# Edits to a minibinder against an MmcQ/YjbR family protein

The target is an MmcQ/YjbR family DNA-binding protein from Actinomycetes.

Target sequence: MDADDVAEFVESLPRCRRKGTAARPAWYVDNRLVARLEDRTTLTIRCAPALREELTAAHPETFGVPPAMEAHHKVQASLAHGNDEALRRALEAAHRMQRKT

Starting binder: PSEPDEIIELLHRIVLGDGDAETVRRELRDFMRRTGVSARELLEVVEAAIEKAKNGDVEGLVPPAEVTMESIENAMDALEFARRLLREEAAQ

Predicted structure:
Amino acid sequence: MDADDVAEFVESLPRCRRKGTAARPAWYVDNRLVARLEDRTTLTIRCAPALREELTAAHPETFGVPPAMEAHHKVQASLAHGNDEALRRALEAAHRMQRKT
Amino acid sequence: PSEPDEIIELLHRIVLGDGDAETVRRELRDFMRRTGVSARELLEVVEAAIEKAKNGDVEGLVPPAEVTMESIENAMDALEFARRLLREEAAQ
């Protein structure tokens, strides 16, 4: 998935809307962050600690946790060599975590 | 200033950070050393703050000038991280 594929996928999720700048677009559901492109190949995704541990272990080529992100419920993902199915799974989980029930 | 003022200041330092885990660890350690409050006691404080925020009472957690949906989410994340650290410390 490239940045345009991510945008298309996240915007297909119920009530998920684009905000932010053209250089750093962000997606929100019910005014809560789902994901943000930091650049063309770097994605920040809202992610619970348990899932983050699982994703980083199973797909270390895709997911990482920069030190400055460790205390927040977020995971960093690479689009350059990322696993597309794992990326979609993480984005769907972020949407589920953030949407109002 | 009373204990409540010191607790409010600690909570602000934890929640206004950039998500740096070492900053949270340092703030908790330094507070416990300075005040003599145990990990168990501080855990109760952090758990109460989390419950207040879940019920919409966020003004004691995030300064009014800093309140946004994202800052509230970041604050909650940082408190839950602090809770995890304190649970580990109290279990030793």
């Amino acid at each position: 998935m490239d940045a345009d594929d991510v945008a298309e996928f996240v915007e297909s999720l119920p009530r998920c809307r684009r905000k932010g700048t053209a250089a750093r677009p962000a997606w929100y559901v019910d005014n809560r962050l789902v994901a943000r492109l930091e650049d063309r190949t770097t994605l920040t995704i809202r992610c619970a600690p348990a899932l983050r541990e699982e994703l980083t272990a199973a797909h270390p080529e895709t997911f990482g946790v920069p030190p400055a992100m460790e205390a927040h419920h977020k995971v960093q993902a690479s689009l350059a060599h990322g696993n597309d199915e794992a990326l979609r799974r993480a984005l769907e989980a972020a949407h589920r975590m953030q949407r109002k029930t | 200033p009373s204990e409540p003022d010191e607790i409010i200041e600690l909570l602000h330092r934890i929640v206004l950070g950039d998500g740096d885990a070492e900053t949270v660890r340092r703030e908790l350690r330094d507070f416990m050393r300075r005040t003599g409050v145990s990990a168990r006691e501080l855990l109760e404080v952090v758990e109460a703050a989390i419950e207040k925020a879940k019920n919409g009472d966020v003004e004691g957690l995030v300064p009014p000038a800093e309140v946004t949906m994202e800052s509230i989410e970041n604050a909650m994340d940082a408190l839950e991280f602090a809770r995890r650290l304190l649970r580990e410390e109290a279990a030793q």

All structures and changes in binding described here come from computation, not from measurement.

## D77N and F81E

The starting binder is the first baseline. On its fourth helix, Asp77 forms a salt bridge with target Arg46, lies against His72 and His73, and hydrogen-bonds to the side chain and backbone of His73. Binder Phe81 rests on target Ala71.

With D77N and F81E, computed binding goes down sharply, and no reliable bound structure emerges. Losing the charge pair or putting an acid against a nonpolar surface could each be responsible.

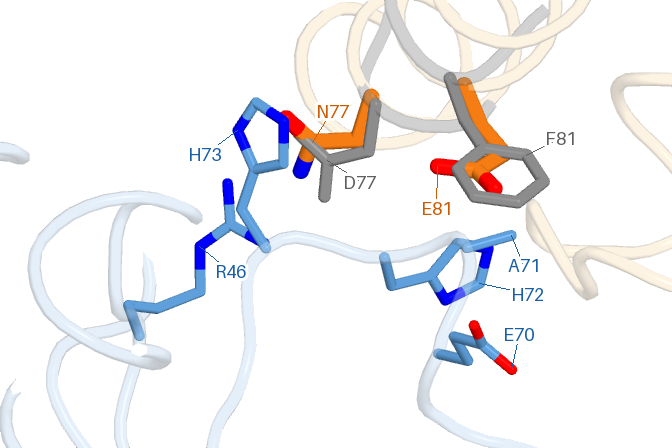
D77N and F81E overlaid on the baseline pose, with old side chains gray, new ones orange and target residues, including Arg46, Ala71 and His73, blue. The close-ups each come from a single predicted structure, whose polar contacts are dashed; the description keeps to bonds found in a majority of the models.

## E73Q and N74Y

Binder Glu73 lies against target Arg32, pairs with its charge and hydrogen-bonds to Gln98. Binder Asn74 touches target His72 and hydrogen-bonds to Lys74. E73Q removes a charge, and N74Y adds an aromatic ring.

This candidate is predicted to bind far more weakly, and its placement is uncertain. A lost salt bridge and crowding by tyrosine are both plausible causes.

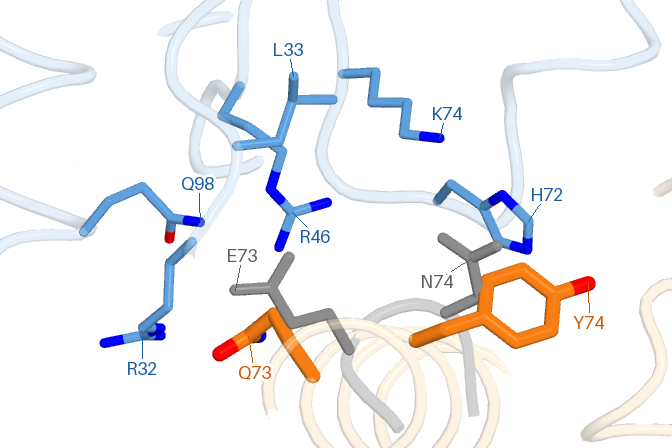
E73Q and N74Y on the baseline pose, near target Arg32, His72, Lys74 and Gln98.

## E73I

E73I alone replaces the binder's partner for target Arg32 and Gln98 with a branched hydrocarbon.

Predicted affinity decreases steeply, leaving no dependable complex to inspect. Isoleucine offers neither a charge nor side-chain hydrogen bonds, which this polar patch probably needs.

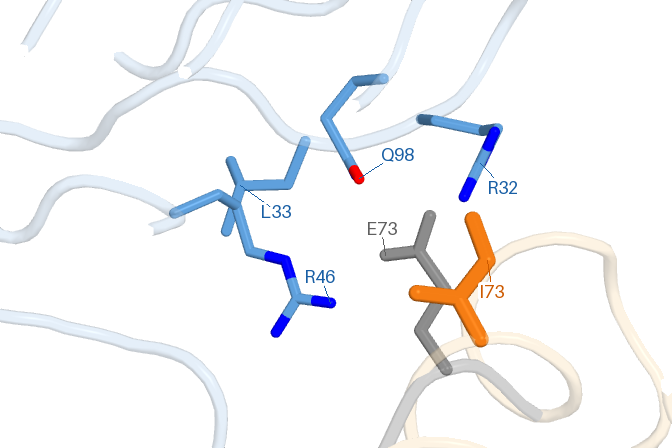
E73I on the baseline pose, beside target Arg32, Leu33, Arg46 and Gln98.

## D18N

Asp18, in a binder loop, only grazes target Ala68 and His72. D18N keeps its shape but removes its charge.

Computed binding is essentially unchanged, and the edit is not kept. Asn18 settles against target Ala68, while binder Asp20 comes near the similarly charged target Glu70. The added contact and the repulsion may cancel.

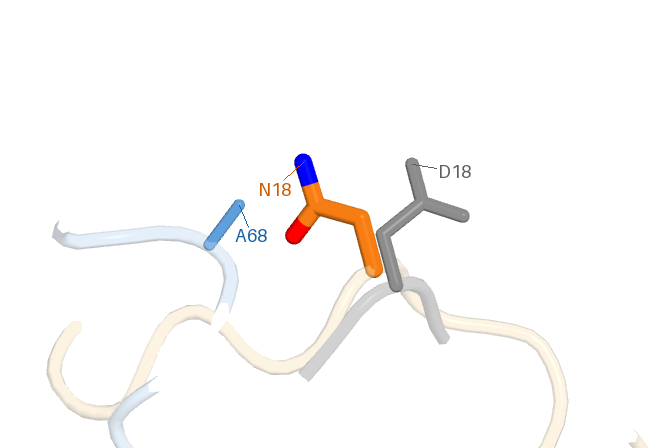
D18N beside target Ala68.

## E70W and E73D

The binder's own Glu70, on helix 4, forms salt bridges with target Arg36 and Lys74. E70W puts a large neutral ring there, while E73D shortens the acid facing target Arg32 and Gln98.

The pair is predicted to impair binding severely, and the new contacts cannot be read with confidence. Tryptophan cannot replace the salt bridges, a likely cost, though this candidate does not separate the edits.

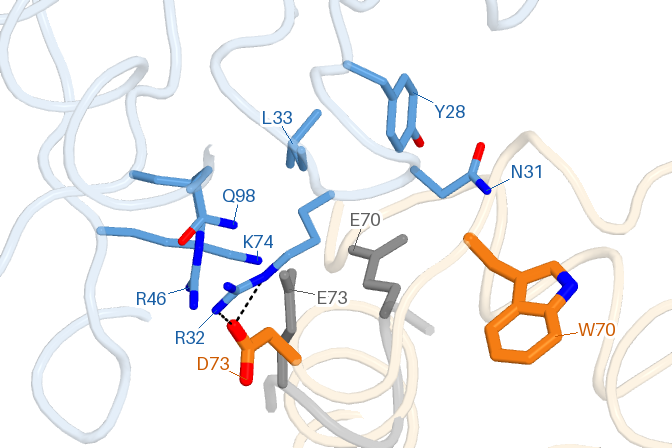
E70W and E73D with target Tyr28, Arg32, Lys74 and Gln98.

## R25S and R84F

Arg25, on binder helix 2, forms a salt bridge with target Glu70. Arg84, on helix 4, just reaches target Pro49. R25S and R84F remove both positive charges.

Predicted affinity decreases greatly, with no well-defined binding mode. Serine gives up the charge pair, which may explain the loss, but phenylalanine could contribute too.

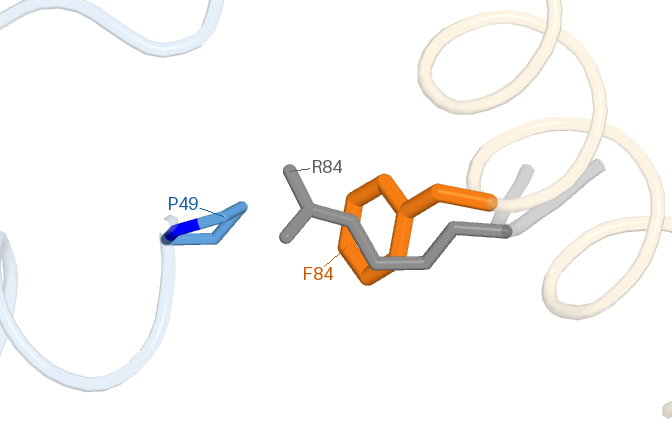
R84F on the baseline pose, near target Pro49.

## D20I

Binder Asp20 sits in the loop, skimming target Pro67, Ala68 and Ala71. D20I makes it hydrophobic.

Computed binding goes up, and this candidate becomes the baseline. Ile20 rests against target Pro67, and binder Ala21 gains a backbone hydrogen bond to target Glu70. The benefit may come from covering the nonpolar proline ring, from removing an acid near the target's glutamate, or both.

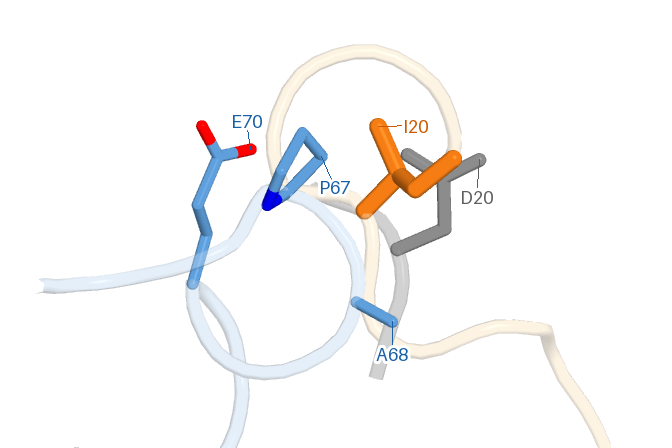
D20I with target Pro67, Ala68 and Glu70.

## M69E and A78N

On binder helix 4, Met69 brushes target Asn31, and Ala78 lightly contacts target Ala71 and His72. M69E and A78N make both positions polar.

The candidate is predicted to bind much more weakly and cannot be placed reliably. The faint original contacts do not explain so large a loss.

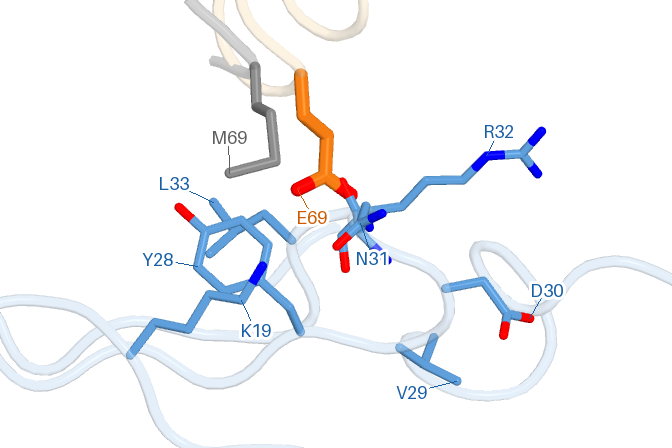
M69E on the baseline pose, near target Asp30, Asn31 and Arg32.

## D18I and E70T

D18I changes the binder loop residue that grazes target Ala68. E70T replaces the binder acid paired with target Arg36 and Lys74.

Computed binding goes down heavily, and no trustworthy structure results. Threonine is short and neutral, so lost salt bridges are a reasonable suspect, although the effect of Ile18 is unknown.

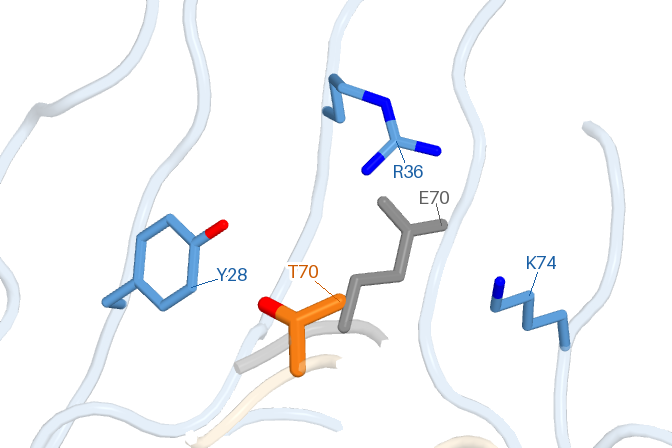
E70T on the baseline pose, with target Tyr28, Arg36 and Lys74.

## G19Y

The backbone of binder Gly19 hydrogen-bonds to the backbones of target Glu70 and Ala71. G19Y adds a bulky side chain at this point in the loop.

This single edit is predicted to impair binding greatly, leaving the bound geometry unresolved. Glycine permits close approach and unusual backbone angles, and tyrosine probably interferes with one or both.

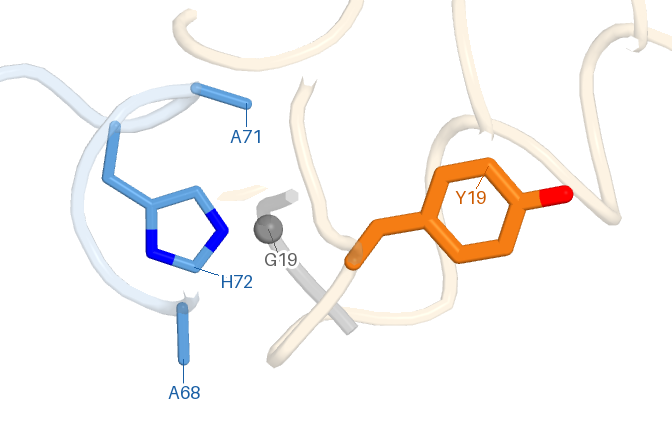
G19Y with target Ala68, Ala71 and His72.

## E73L and F81I

In the current baseline, binder Glu73 pairs with target Arg46 and hydrogen-bonds to the backbone of Leu33. Binder Phe81 still covers target Ala71. E73L and F81I make both side chains aliphatic.

A large decrease in predicted affinity follows, without a convincing complex. Leucine plausibly shares the problem of isoleucine at position 73, though losing the phenyl ring may also matter.

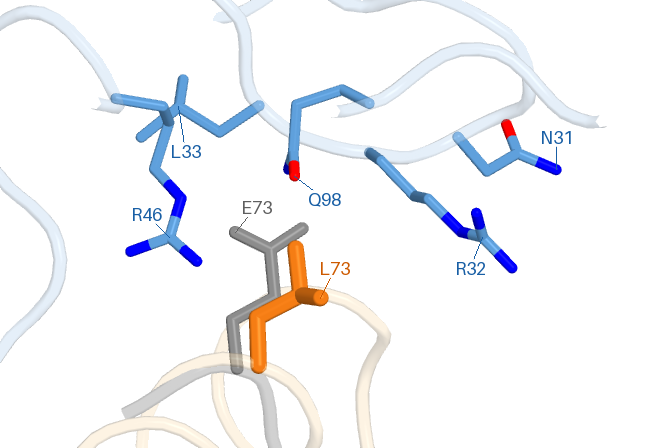
E73L on the baseline pose, near target Arg32, Leu33 and Arg46.

## D18R and A21R

Binder Asp18 has only marginal contact with target Ala68. Ala21, on binder helix 2, sits against target Glu70 and makes a backbone hydrogen bond to it. D18R and A21R introduce long, positive side chains.

Computed binding goes down markedly, and the new contacts are uncertain. Despite the nearby target acid, arginine may be too large where alanine fits closely. Neither edit is tested alone.

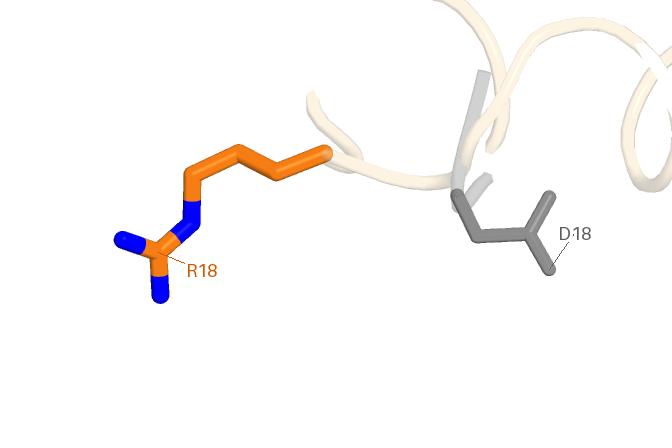
D18R on the baseline pose, with no target residue close enough to be drawn.

## I20L and D77E

I20L shifts the branch of the binder side chain touching target Pro67. D77E lengthens the acid that engages target Arg46, His72 and His73.

Conservative as these edits are, the candidate is predicted to bind far more weakly and has no settled position. An extra methylene could misalign the hydrogen bonds at binder position 77, though leucine cannot be excluded as a cause.

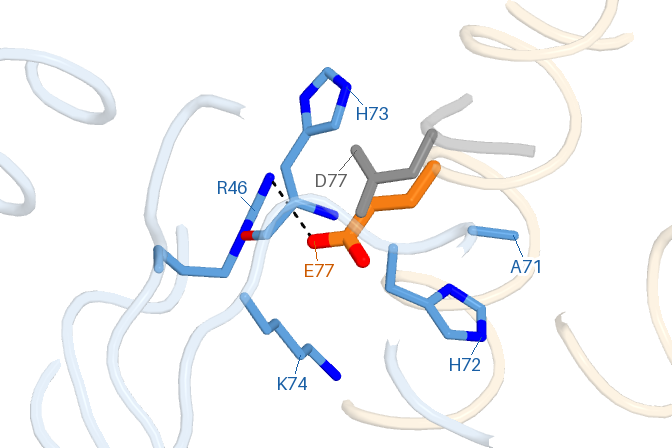
D77E with target Arg46, His72 and His73.

## I20S and E73D

I20S puts a small polar residue in the binder loop opposite target Pro67. E73D shortens the acid contacting target Arg46 and the Leu33 backbone.

Predicted affinity increases, and both edits enter the baseline. Ser20 still touches target Pro67. Asp73 forms a salt bridge with target Arg32 and a hydrogen bond to Gln98, while binder Glu80 eases away from target His73.

The shorter acid may suit this site, although neither edit can take sole credit. Its acceptance here also points toward tryptophan as the problem in the earlier E70W and E73D pair.

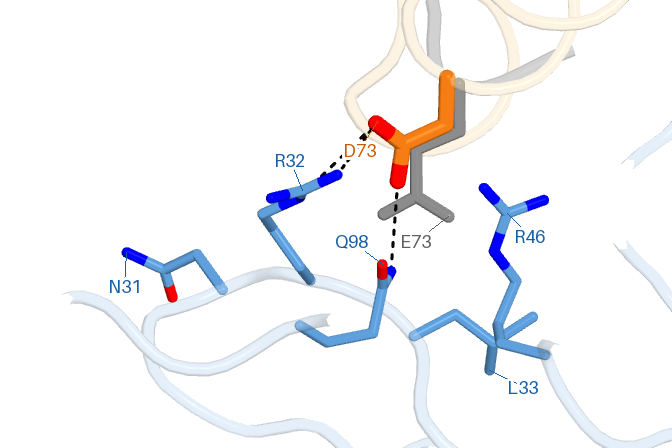
E73D with target Arg32, Leu33, Arg46 and Gln98.

## E80H

Glu80, on binder helix 4, now scarcely reaches target His73. E80H exchanges its carboxylate for an imidazole ring.

Computed binding stays about level, so the baseline keeps Glu80. His80 makes similarly faint contact, suggesting that this position contributes little.

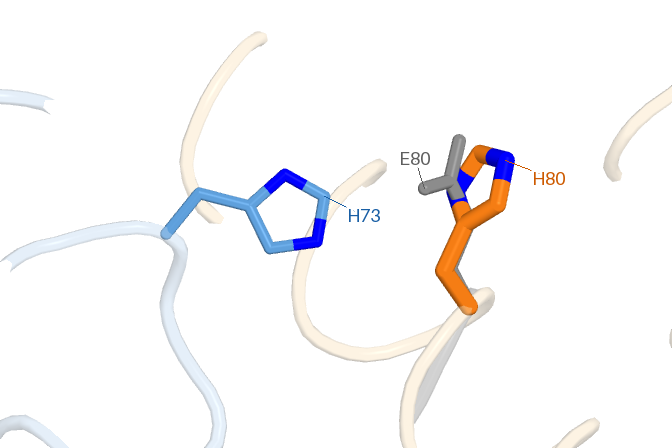
E80H beside target His73.

## N74A

N74A trims the binder amide that lies against target His72 and hydrogen-bonds to target Lys74.

The edit is predicted to impair binding badly, and no credible bound arrangement remains. A methyl group cannot make that hydrogen bond and fills less space, so either function of asparagine may matter.

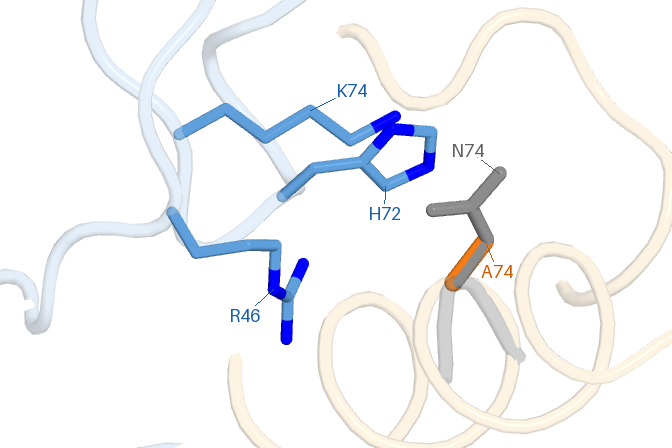
N74A on the baseline pose, near target Arg46, His72 and Lys74.

## S20I and A78V

S20I returns isoleucine to the binder position touching target Pro67. A78V modestly enlarges the residue that skims target Ala71 and His72.

This candidate is predicted to bind more tightly and becomes the baseline. Ile20 keeps the proline contact, and Val78 still makes only light contact. Hydrogen bonds from binder Gly19 to target Glu70 and from binder Asn74 to target Lys74 disappear. Added nonpolar surface may help, but the contacts do not clearly explain the gain or assign it to either edit.

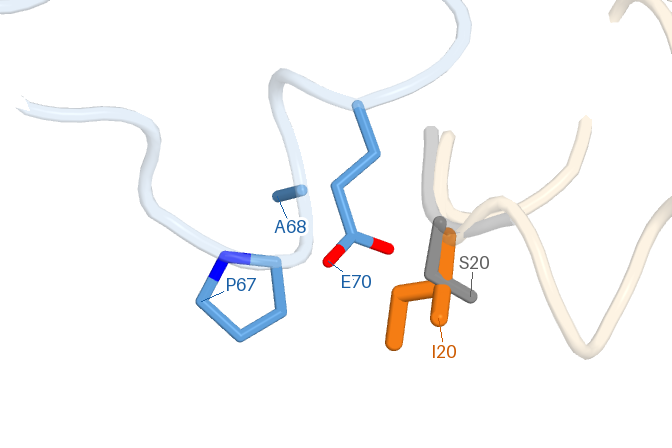
S20I with target Pro67, Ala68 and Glu70.

## E70Q and V78L

Binder Glu70 now lies against target Tyr28, hydrogen-bonds to it and pairs with Arg36. E70Q neutralizes this acid, while V78L enlarges the residue grazing target Ala71 and His72.

Computed binding goes down. Gln70 hydrogen-bonds to the backbone of target Asn31 instead, and Leu78 presses against target His72. The binder loses the links from Gly19 to target Ala71 and from Ile20 to target Pro67, along with Ala21's backbone hydrogen bond.

New hydrogen bonds join binder Gly19 and Glu80 to target His72 and His73, respectively, and binder Arg25 pairs with target Glu70. These apparently fail to compensate for a rearrangement that either edit could cause.

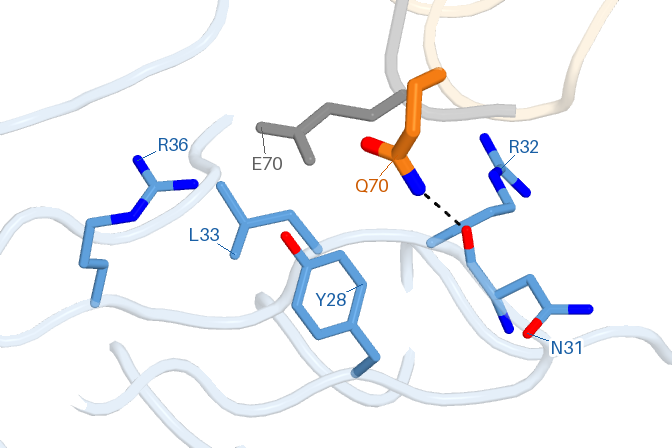
E70Q with target Tyr28, Asn31 and Arg36.

## D77N and E80N

Binder Asp77 retains its network with target Arg46, His72 and His73, while binder Glu80 only brushes His73. D77N and E80N replace both acids with amides.

Predicted affinity decreases drastically, and the complex is too uncertain to interpret. Since position 80 tolerates histidine, losing the charge of Asp77 is the likelier cause.

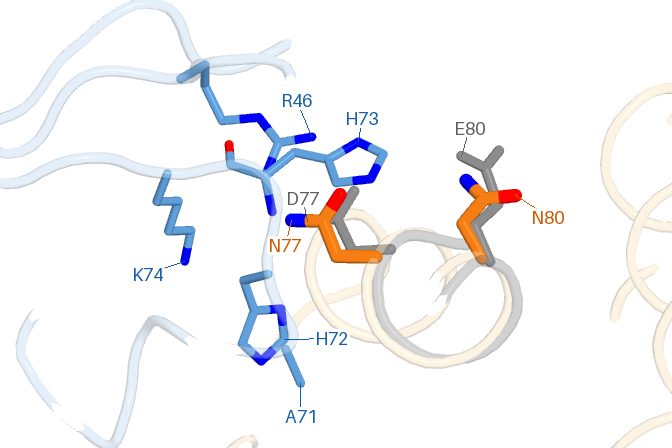
D77N and E80N on the baseline pose, near target Arg46, His72 and His73.

## The final design: D20I, E73D and A78V

The best candidate is the one produced by S20I and A78V. It differs from the start by D20I, E73D and A78V, is predicted to bind far more tightly, and has a confidently modelled interface.

Final binder: PSEPDEIIELLHRIVLGDGIAETVRRELRDFMRRTGVSARELLEVVEAAIEKAKNGDVEGLVPPAEVTMESIDNAMDVLEFARRLLREEAAQ

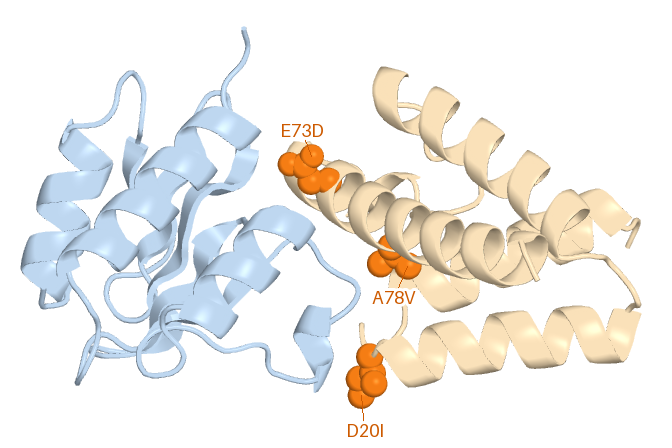
The final complex, with the target pale blue, the binder pale orange and side chains that differ from the start as orange spheres.

## What this target wants from a binder

The predictions favor a row of acids on binder helix 4 facing the target's arginines. Binder Glu70 meets target Arg36 and Tyr28, binder Asp73 meets target Arg32 and Gln98, and binder Asp77 meets target Arg46, His72 and His73. Position 73 accepts either acid, whereas only aspartate is supported at 77. The evidence at 70 and 77 comes from paired edits and is less direct.

On the same helix, the predictions favor keeping Asn74, even though its hydrogen bond is absent from the final model. The best candidate also has Met69 against target Asn31 and Arg32, Phe81 against target Ala71, and a small nonpolar residue at 78.

In and beside the binder loop, the favored pattern is Gly19 and Ala21 for close backbone contact with target Ala71 and Glu70, plus an uncharged residue such as isoleucine at 20 against target Pro67. Asparagine at binder position 18 and histidine at 80 make little difference.

The predictions argue most directly against a hydrophobic residue at binder position 73, truncation at 74 and bulk at 19. Paired edits also caution against neutralizing 70 or 77, enlarging 21, making 69 and 78 polar together, or removing both Arg25 and Arg84.